Shaping an antibody interface against a zinc-dependent peptidase

The site on this zinc-dependent peptidase mixes exposed aromatic and aliphatic side chains with charged residues and open stretches of loop backbone. An antibody must cover the nonpolar surface while compensating the polar groups it takes away from water. Every structure discussed here is computed, and every judgment of binding is inferred from those models, with nothing measured.

The target sequence is: MGGRTCIISLARLRQEFYGLPPDTSLFYERALKEAVHELGHLYGLLHCENPRCVMHFSNSLRDTDYKGSNFCRKCMHKLHSQE

The starting antibody Fv is: VH: QVQLVQSGAEVKKPGSSVKVSCKASGGTSKVNIIGWVRQAPGQGLEWVGSVNINVGISNYARKFQGRVTITADKSSNIAYMELTSLRFEDTAVYYCARIDLYIDTRTRYPRLSEKDVWGQGTTVTVSS VL: QSALTQPPSASGSPGQSVTISCTGTYNDIGNNDNISWYQQHAGKVPKLMIFEVSKRPSGVPDRFSGSKSGNTASLTVSGLQAEDEADYYCSSYFILLASKVFGGGTKLTVL

Co-folded model of the target and the binder:
Amino acid sequence: MGGRTCIISLARLRQEFYGLPPDTSLFYERALKEAVHELGHLYGLLHCENPRCVMHFSNSLRDTDYKGSNFCRKCMHKLHSQE
Amino acid sequence: QVQLVQSGAEVKKPGSSVKVSCKASGGTSKVNIIGWVRQAPGQGLEWVGSVNINVGISNYARKFQGRVTITADKSSNIAYMELTSLRFEDTAVYYCARIDLYIDTRTRYPRLSEKDVWGQGTTVTVSS
Amino acid sequence: QSALTQPPSASGSPGQSVTISCTGTYNDIGNNDNISWYQQHAGKVPKLMIFEVSKRPSGVPDRFSGSKSGNTASLTVSGLQAEDEADYYCSSYFILLASKVFGGGTKLTVL
């Protein structure tokens, strides 16, 4: 599910893509969230409507920066039920 | 003012390919992303994909994955859309349109601009 | 076929108001403020009437308004005039994907 987009998709997380000054730590924070999000999909999670949950679908950088890098309680329960 | 000028109409046979160009010209252009939209006769607007001219990164709608290649020539400010293995249902007007983003000075996040720039359209007819 | 669902047609008499709906998923509409409406007259290129759910570009009359509630966006055309007869498309744009989806379109007839 999206293996061919990992490098190109990450470019859209960089400030430089939008003509902003580089920010390497922000890029890595965003990249971590995307990586955890994809791991959630691998374990069977769908998108979450909780905007603080890492499984929330990000339309924009603002959405990515607003959400955390952790699964919310509902998503954690779903992972538990698969164990 | 900024204009998007597209290449001329094409008549193609099934199984062949077509490559449509879209040149940004006029004034001072701040073209970032060129989107491609098609419209078959009597049908609605359909997204094909896009390219960011500055970095050469493209995205394709799932329906067109494997048959479309969207590229850009940064030095000439031209975007290209190539569609292969043409079918009769690919008969349509193909538009390019500018997807203009700006940085909101208060939030510092990219936002969609109010600017509305479309090319004139390129008619592609697939006929035997 | 269309990611966003619009009624295929709408109509109203001159001076009346008409509302066109556009329904999608939570990710298409509910969670996305990059919702636009385009007007297209026969044989013409589309014209942006509304962006960011409810904003009007310069030169668009204030009788065109947009809104959303839940997963449904709406375009309202008040004080209908003959020149409003056209096809109307909603769209949702995803900045991180650099990708757009359109509704199937609504043919607005002024009676």

Numbering is sequential along each chain. Antibody residues carry the prefix VH or VL, and unprefixed residues belong to the target. Each design is made from, and compared with, the best so far, called the incumbent.

In the starting model, CDR-H2 gathers around F17, while CDR-H3 covers Y18, L20 and the helix bearing L61, R62 and D65. CDR-L1 meets H47, E49 and H56, and CDR-L3 follows the loop from F57 to S60.

The first design combines VH V55I, VH I57Y and VH I103D and is predicted to bind far worse. Originally, VH V55 and VH I57 rest against F17, and VH I103 against L20. The variant cannot be placed reliably, so crowding at F17 and a charge beside nonpolar L20 are only possible explanations.

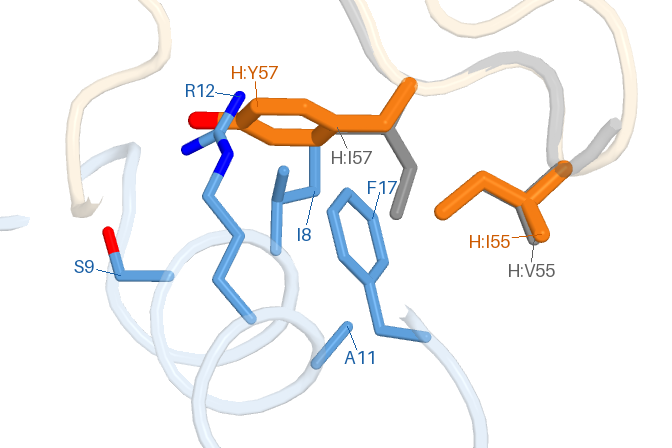
VH I57Y and VH V55I are overlaid on the earlier pose near target I8, R12 and F17, with old side chains gray, new ones orange and target residues blue. Each close-up shows one of several predicted models, with close polar atoms joined by dashes; a bond that most other predictions lack is treated as absent in the text.

On its own, VH Y109Q is predicted to destabilize the complex severely. The CDR-H3 tyrosine lies against L61 and R62 and hydrogen-bonds to D65. Flexible, polar glutamine may cover this helix poorly, though no dependable pose is available to confirm it.

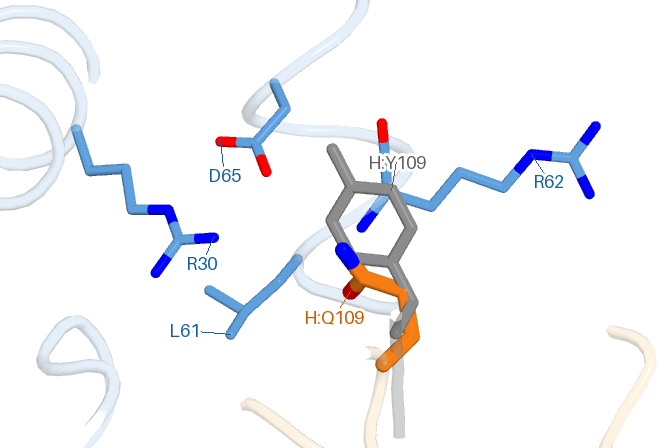
VH Y109Q is shown beside target L61, R62 and D65.

Combining VH N59Y, VH Y109L and VL F94Y is predicted to diminish binding greatly. In the incumbent, VH N59 only grazes R12, and VL F94 contacts F57. Leucine cannot hydrogen-bond to D65, but with the binding mode unresolved, no single change can be blamed.

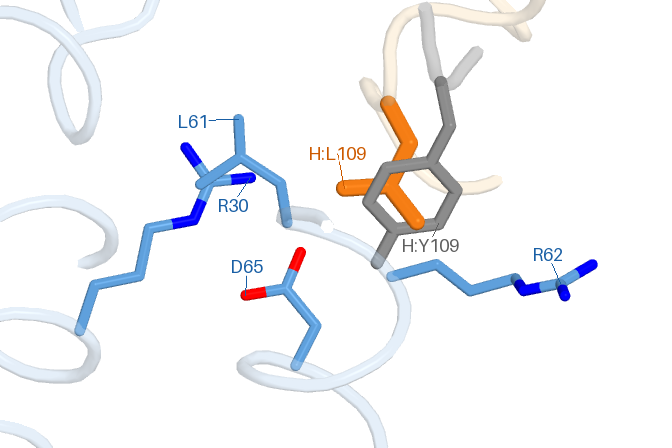
VH Y109L appears with target L61, R62 and D65.

With VH Y109A and VH P110A, the antibody is predicted to bind much worse. Its placement becomes uncertain. The proline had touched Y18 and L61, so the alanines plausibly remove nonpolar contact and loosen CDR-H3 at once.

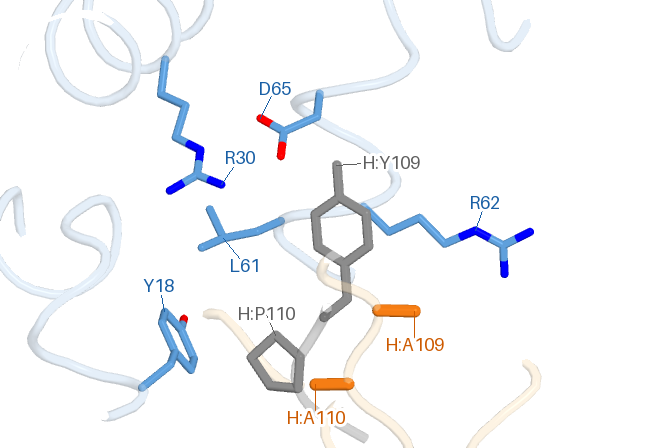
VH Y109A and VH P110A are drawn with target Y18, L61, R62 and D65.

VH Y109T leaves predicted binding about the same. Threonine keeps contact with L61 and R62 but loses the bond to D65, while the backbone of VH R108 gains a hydrogen bond to Q15. Neither the ring nor its bond is therefore indispensable, although the contacts do not establish why threonine is tolerated and glutamine is not. The starting design remains the incumbent.

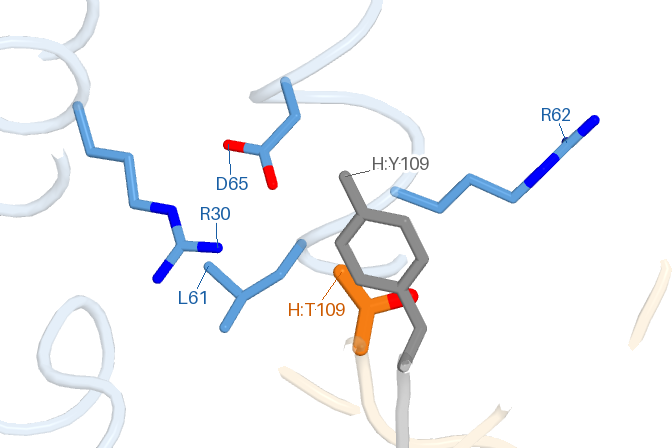
VH Y109T is shown facing target L61, R62 and D65.

Together, VH R108N, VL F94Y and VL I95L make little difference to predicted stability. VH position 108 still only brushes L20, and the new tyrosine still meets F57. VL L95 keeps the backbone hydrogen bond to N59 and the contact with S60 and also reaches Y18, while VH T107 meets R62. The added contact brings no evident benefit, and the changes are not kept.

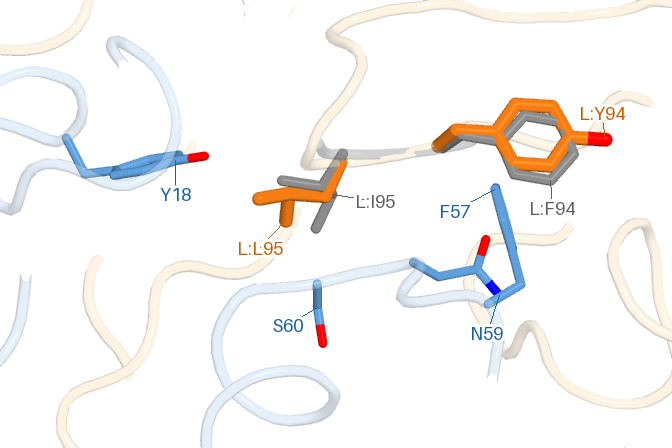
VL I95L and VL F94Y appear with target Y18, F57, N59 and S60.

VL L96W is predicted to diminish binding. The CDR-L3 leucine nestles against S58, N59, S60 and L61, pairing its backbone with that of N59. Tryptophan yields no reliable pose and may be too bulky to preserve this close approach.

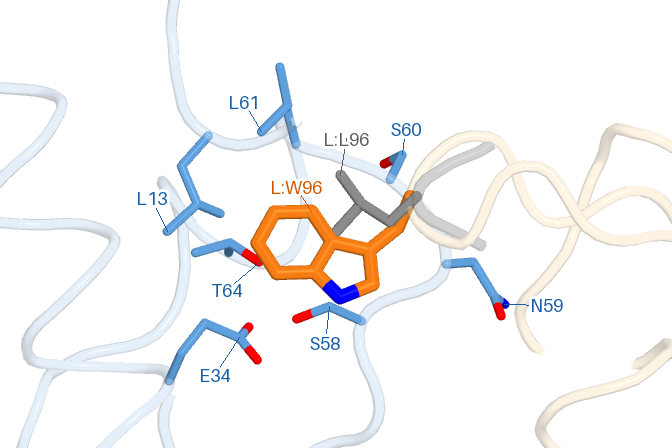
VL L96W is drawn among target L13, S58, N59, S60 and L61.

VL I95Q is predicted to stabilize the complex. Glutamine retains the backbone pairing with N59 and the contact with S60, reaches Y18, and hydrogen-bonds to the backbone of L61. Its own backbone forms a further bond to N59, and VH T107 meets R62. Because the design with leucine here also gained the Y18 and R62 contacts, the new hydrogen bonds are the likelier source of the benefit. This design becomes the incumbent.

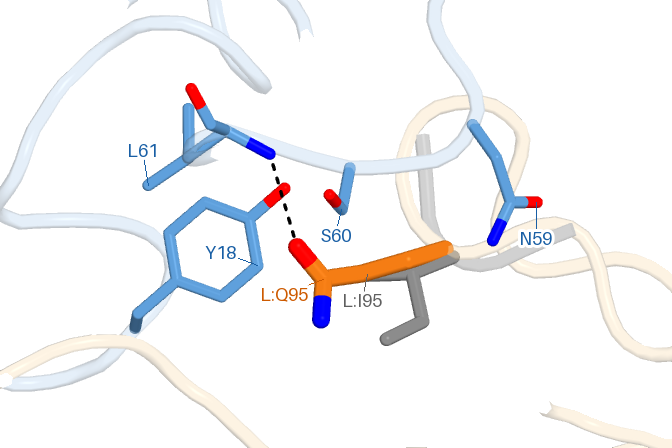
VL I95Q is shown with target Y18, N59, S60 and L61.

Pairing VH V55L with VL F94D gives a design predicted to bind far worse. The replaced residues lay against F17 and F57, respectively. Aspartate is an unpromising partner for a phenyl ring, but without a trustworthy pose or separate changes, its effect cannot be distinguished from the leucine's.

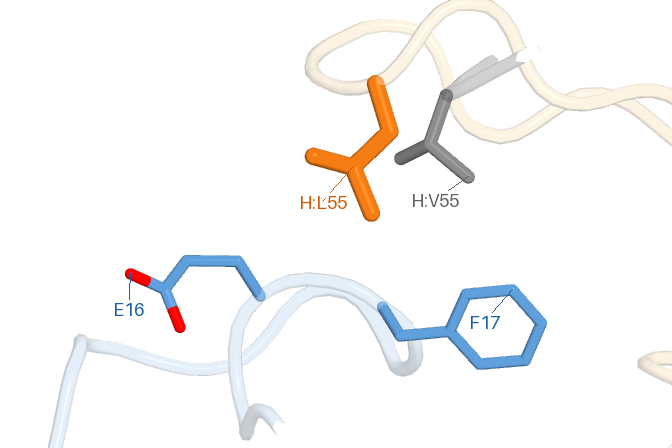
VH V55L appears beside target E16 and F17.

VL Y26F has essentially no effect on predicted binding and is not kept. Either ring in CDR-L1 rests against E49, suggesting that the hydroxyl contributes little in this incumbent.

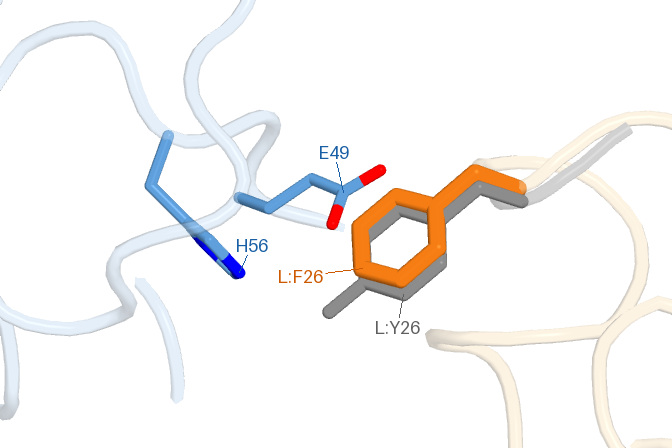
VL Y26F is drawn with target E49 and H56.

A design carrying VH N52L, VL Y26F and VL N31S is predicted to destabilize the complex strongly. VH L52 still touches F17 but loses the hydrogen bond to its backbone. The shorter VL S31 gives up the bonds to H56 and the F57 backbone. Elsewhere, VH I57 leaves A11 and F17, and R12 exchanges a backbone partner at VH S58 for one at VL L96. Since VL Y26F alone is neutral, one or both asparagine replacements are probably responsible.

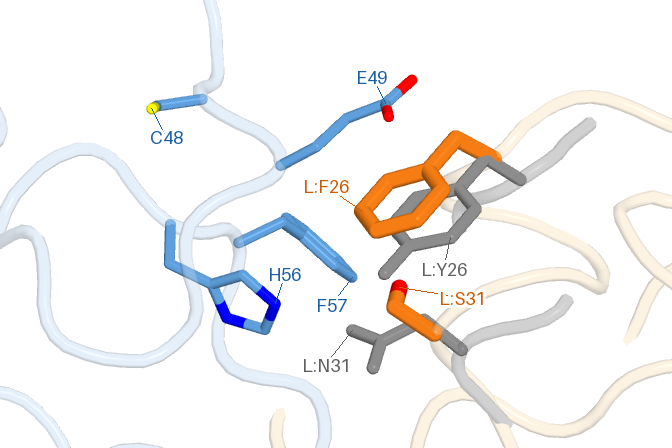
VL Y26F and VL N31S are shown near target E49, H56 and F57.

VL N31F, VL N34L and VL L96A are together predicted to diminish binding sharply. No clear pose emerges. Phenylalanine cannot reproduce the hydrogen bonds of VL N31, and alanine offers little to the stretch from S58 to L61. Either loss seems more consequential than replacing VL N34, which scarcely reached N59.

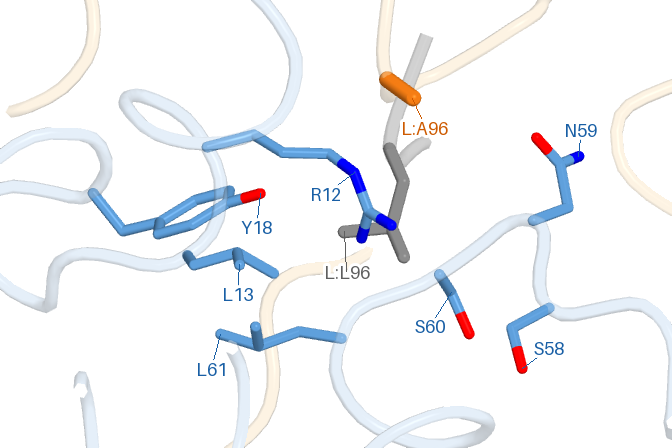
VL L96A appears with target S58, N59, S60 and L61.

With VH N59E, VH Y109K and VL F94V, predicted binding is again far worse. Glutamate near R12 and lysine near D65 might look complementary, but the lysine would also neighbor R62, and valine removes a ring from beside F57. The model is too uncertain to separate these effects.

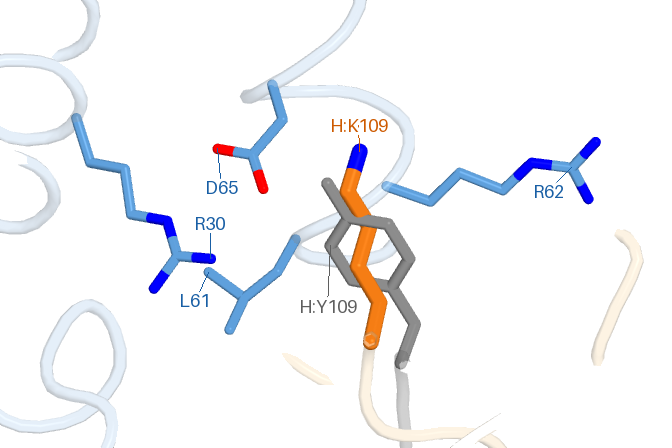
VH Y109K is drawn with target R30, L61, R62 and D65.

The combination of VH V55N, VL F94H and the reversion VL Q95I is predicted to destabilize the complex greatly. The reversion forfeits glutamine's bond to the L61 backbone, while the other changes put more polar groups beside F17 and F57. Isoleucine supported a defined pose in the starting design, so the lack of one here probably involves those polar replacements.

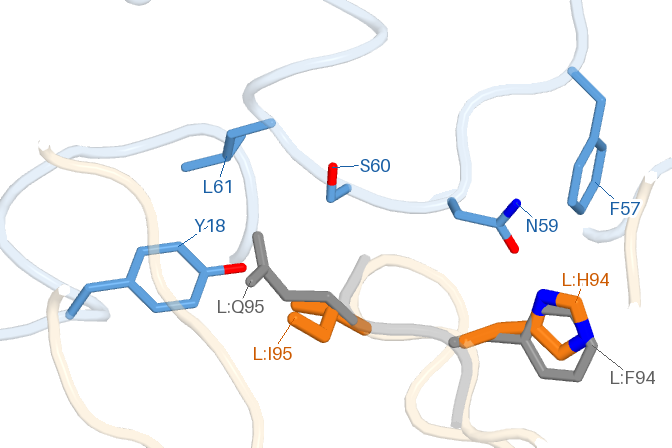
VL Q95I and VL F94H are shown with target Y18, F57, N59 and L61.

Introducing VH N52Q, VL N27I and VL L97Y is predicted to boost binding. Where VL L97 only skimmed R12, tyrosine lies against R4, T5 and F57. VL I27 trades a hydrogen bond to H47 for packing against it and stays on F57, while VL Y26 gains bonds to H56 and the E49 backbone. Among the losses are the bonds from VH position 52 to the F17 backbone and from VL N31 to the F57 backbone. Broader packing may outweigh these, although no change is isolated. All three pass into the new incumbent.

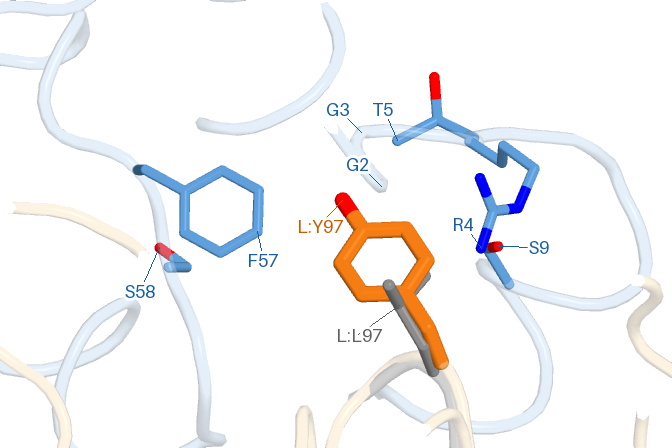
VL L97Y appears among target R4, T5 and F57.

VH T107D leaves the predicted stability of the complex about level and is not retained. Aspartate turns simple contact with R62 into a salt bridge, but positively charged VH R111 now lies close to that same arginine. This repulsion, or the cost of desolvating the charges, may cancel the gain.

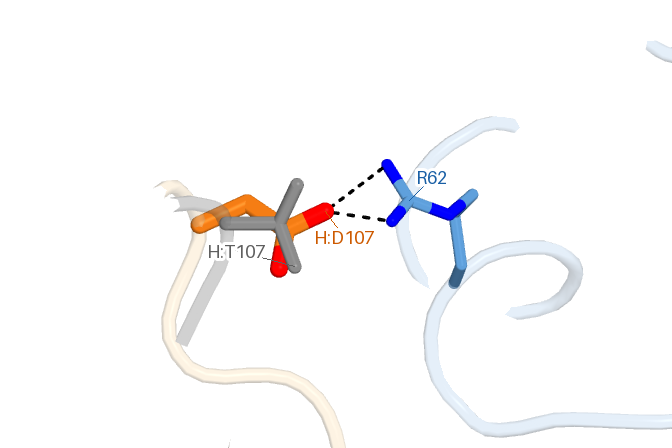
VH T107D is drawn beside target R62.

The design with VH T107L and VL Y97F is predicted to bind worse. Leucine loses the contact with R62, and VH P110 leaves L61. Phenylalanine stays on F57 and gains a backbone hydrogen bond to R12, but no longer reaches R4 or T5. Either set of losses could explain the decline.

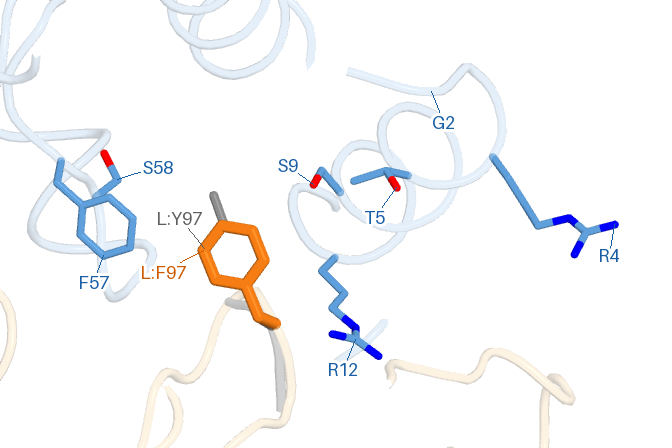
VL Y97F is shown with target R4, T5, R12 and F57.

VH I57W together with VL K100E is predicted to bind better. The isoleucine touched I8 and F17, and the broad indole extends that coverage to S9 and R12. VH Q52 now hydrogen-bonds to the F17 backbone and VL Y97 meets R12, though VL Y26 loses its bonds to E49 and H56. Neither residue at VL position 100 makes lasting target contact, so tryptophan is the likelier contributor, but an indirect effect of the charge reversal cannot be excluded. Both changes are kept.

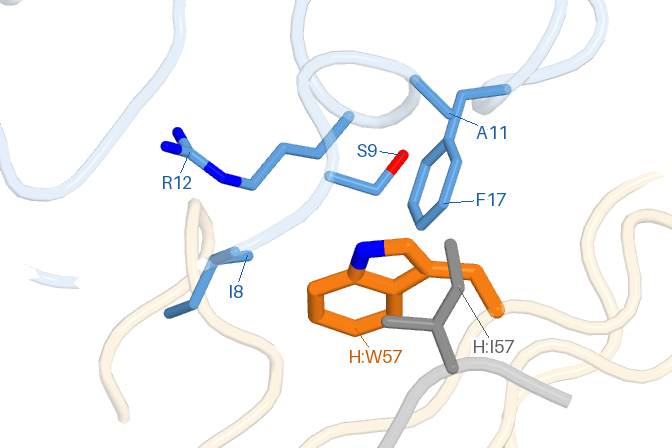
VH I57W appears with target I8, S9, R12 and F17.

This design is the best overall, with a confidently modelled interface and far better predicted binding than the start. It carries VH N52Q, VH I57W, VL N27I, VL I95Q, VL L97Y and VL K100E.

Its sequence is: VH: QVQLVQSGAEVKKPGSSVKVSCKASGGTSKVNIIGWVRQAPGQGLEWVGSVQINVGWSNYARKFQGRVTITADKSSNIAYMELTSLRFEDTAVYYCARIDLYIDTRTRYPRLSEKDVWGQGTTVTVSS VL: QSALTQPPSASGSPGQSVTISCTGTYIDIGNNDNISWYQQHAGKVPKLMIFEVSKRPSGVPDRFSGSKSGNTASLTVSGLQAEDEADYYCSSYFQLYASEVFGGGTKLTVL

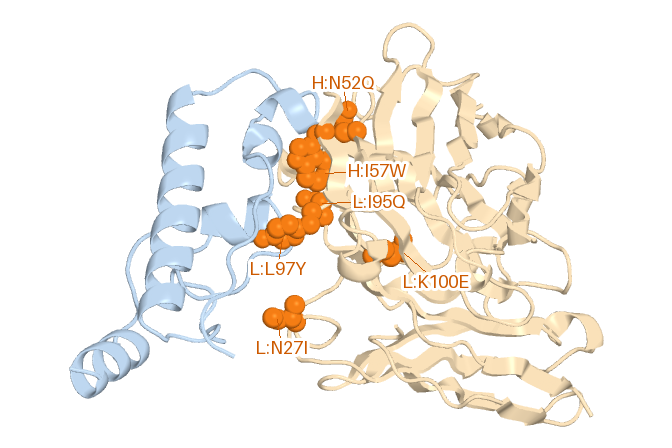
The whole final complex is shown with the target pale blue, the antibody pale orange and side chains that differ from the start as orange spheres.

The predictions favor a binder that covers both F17 and F57 with largely nonpolar side chains. Around F17, this means valine at VH 55 and tryptophan at VH 57, with an amide at VH 52 able to reach the target backbone. Around F57, it means phenylalanine or tyrosine at VL 94, isoleucine at VL 27 and tyrosine at VL 97. These preferences come from grouped changes and remain provisional.

Single changes support glutamine at VL 95 and leucine at VL 96, where CDR-L3 pairs with the backbone of N59, although the glutamine's bond to L61 does not persist in the final model. Tyrosine or threonine suits VH 109 against L61 and R62, and the models also favor keeping VH P110 and the hydrogen-bonding VL N31. They disfavor tryptophan at VL 96, glutamine at VH 109 and, less certainly, strongly polar replacements for the residues covering F17, L20 and F57. An added salt bridge to R62 offers no predicted advantage when a like charge comes with it.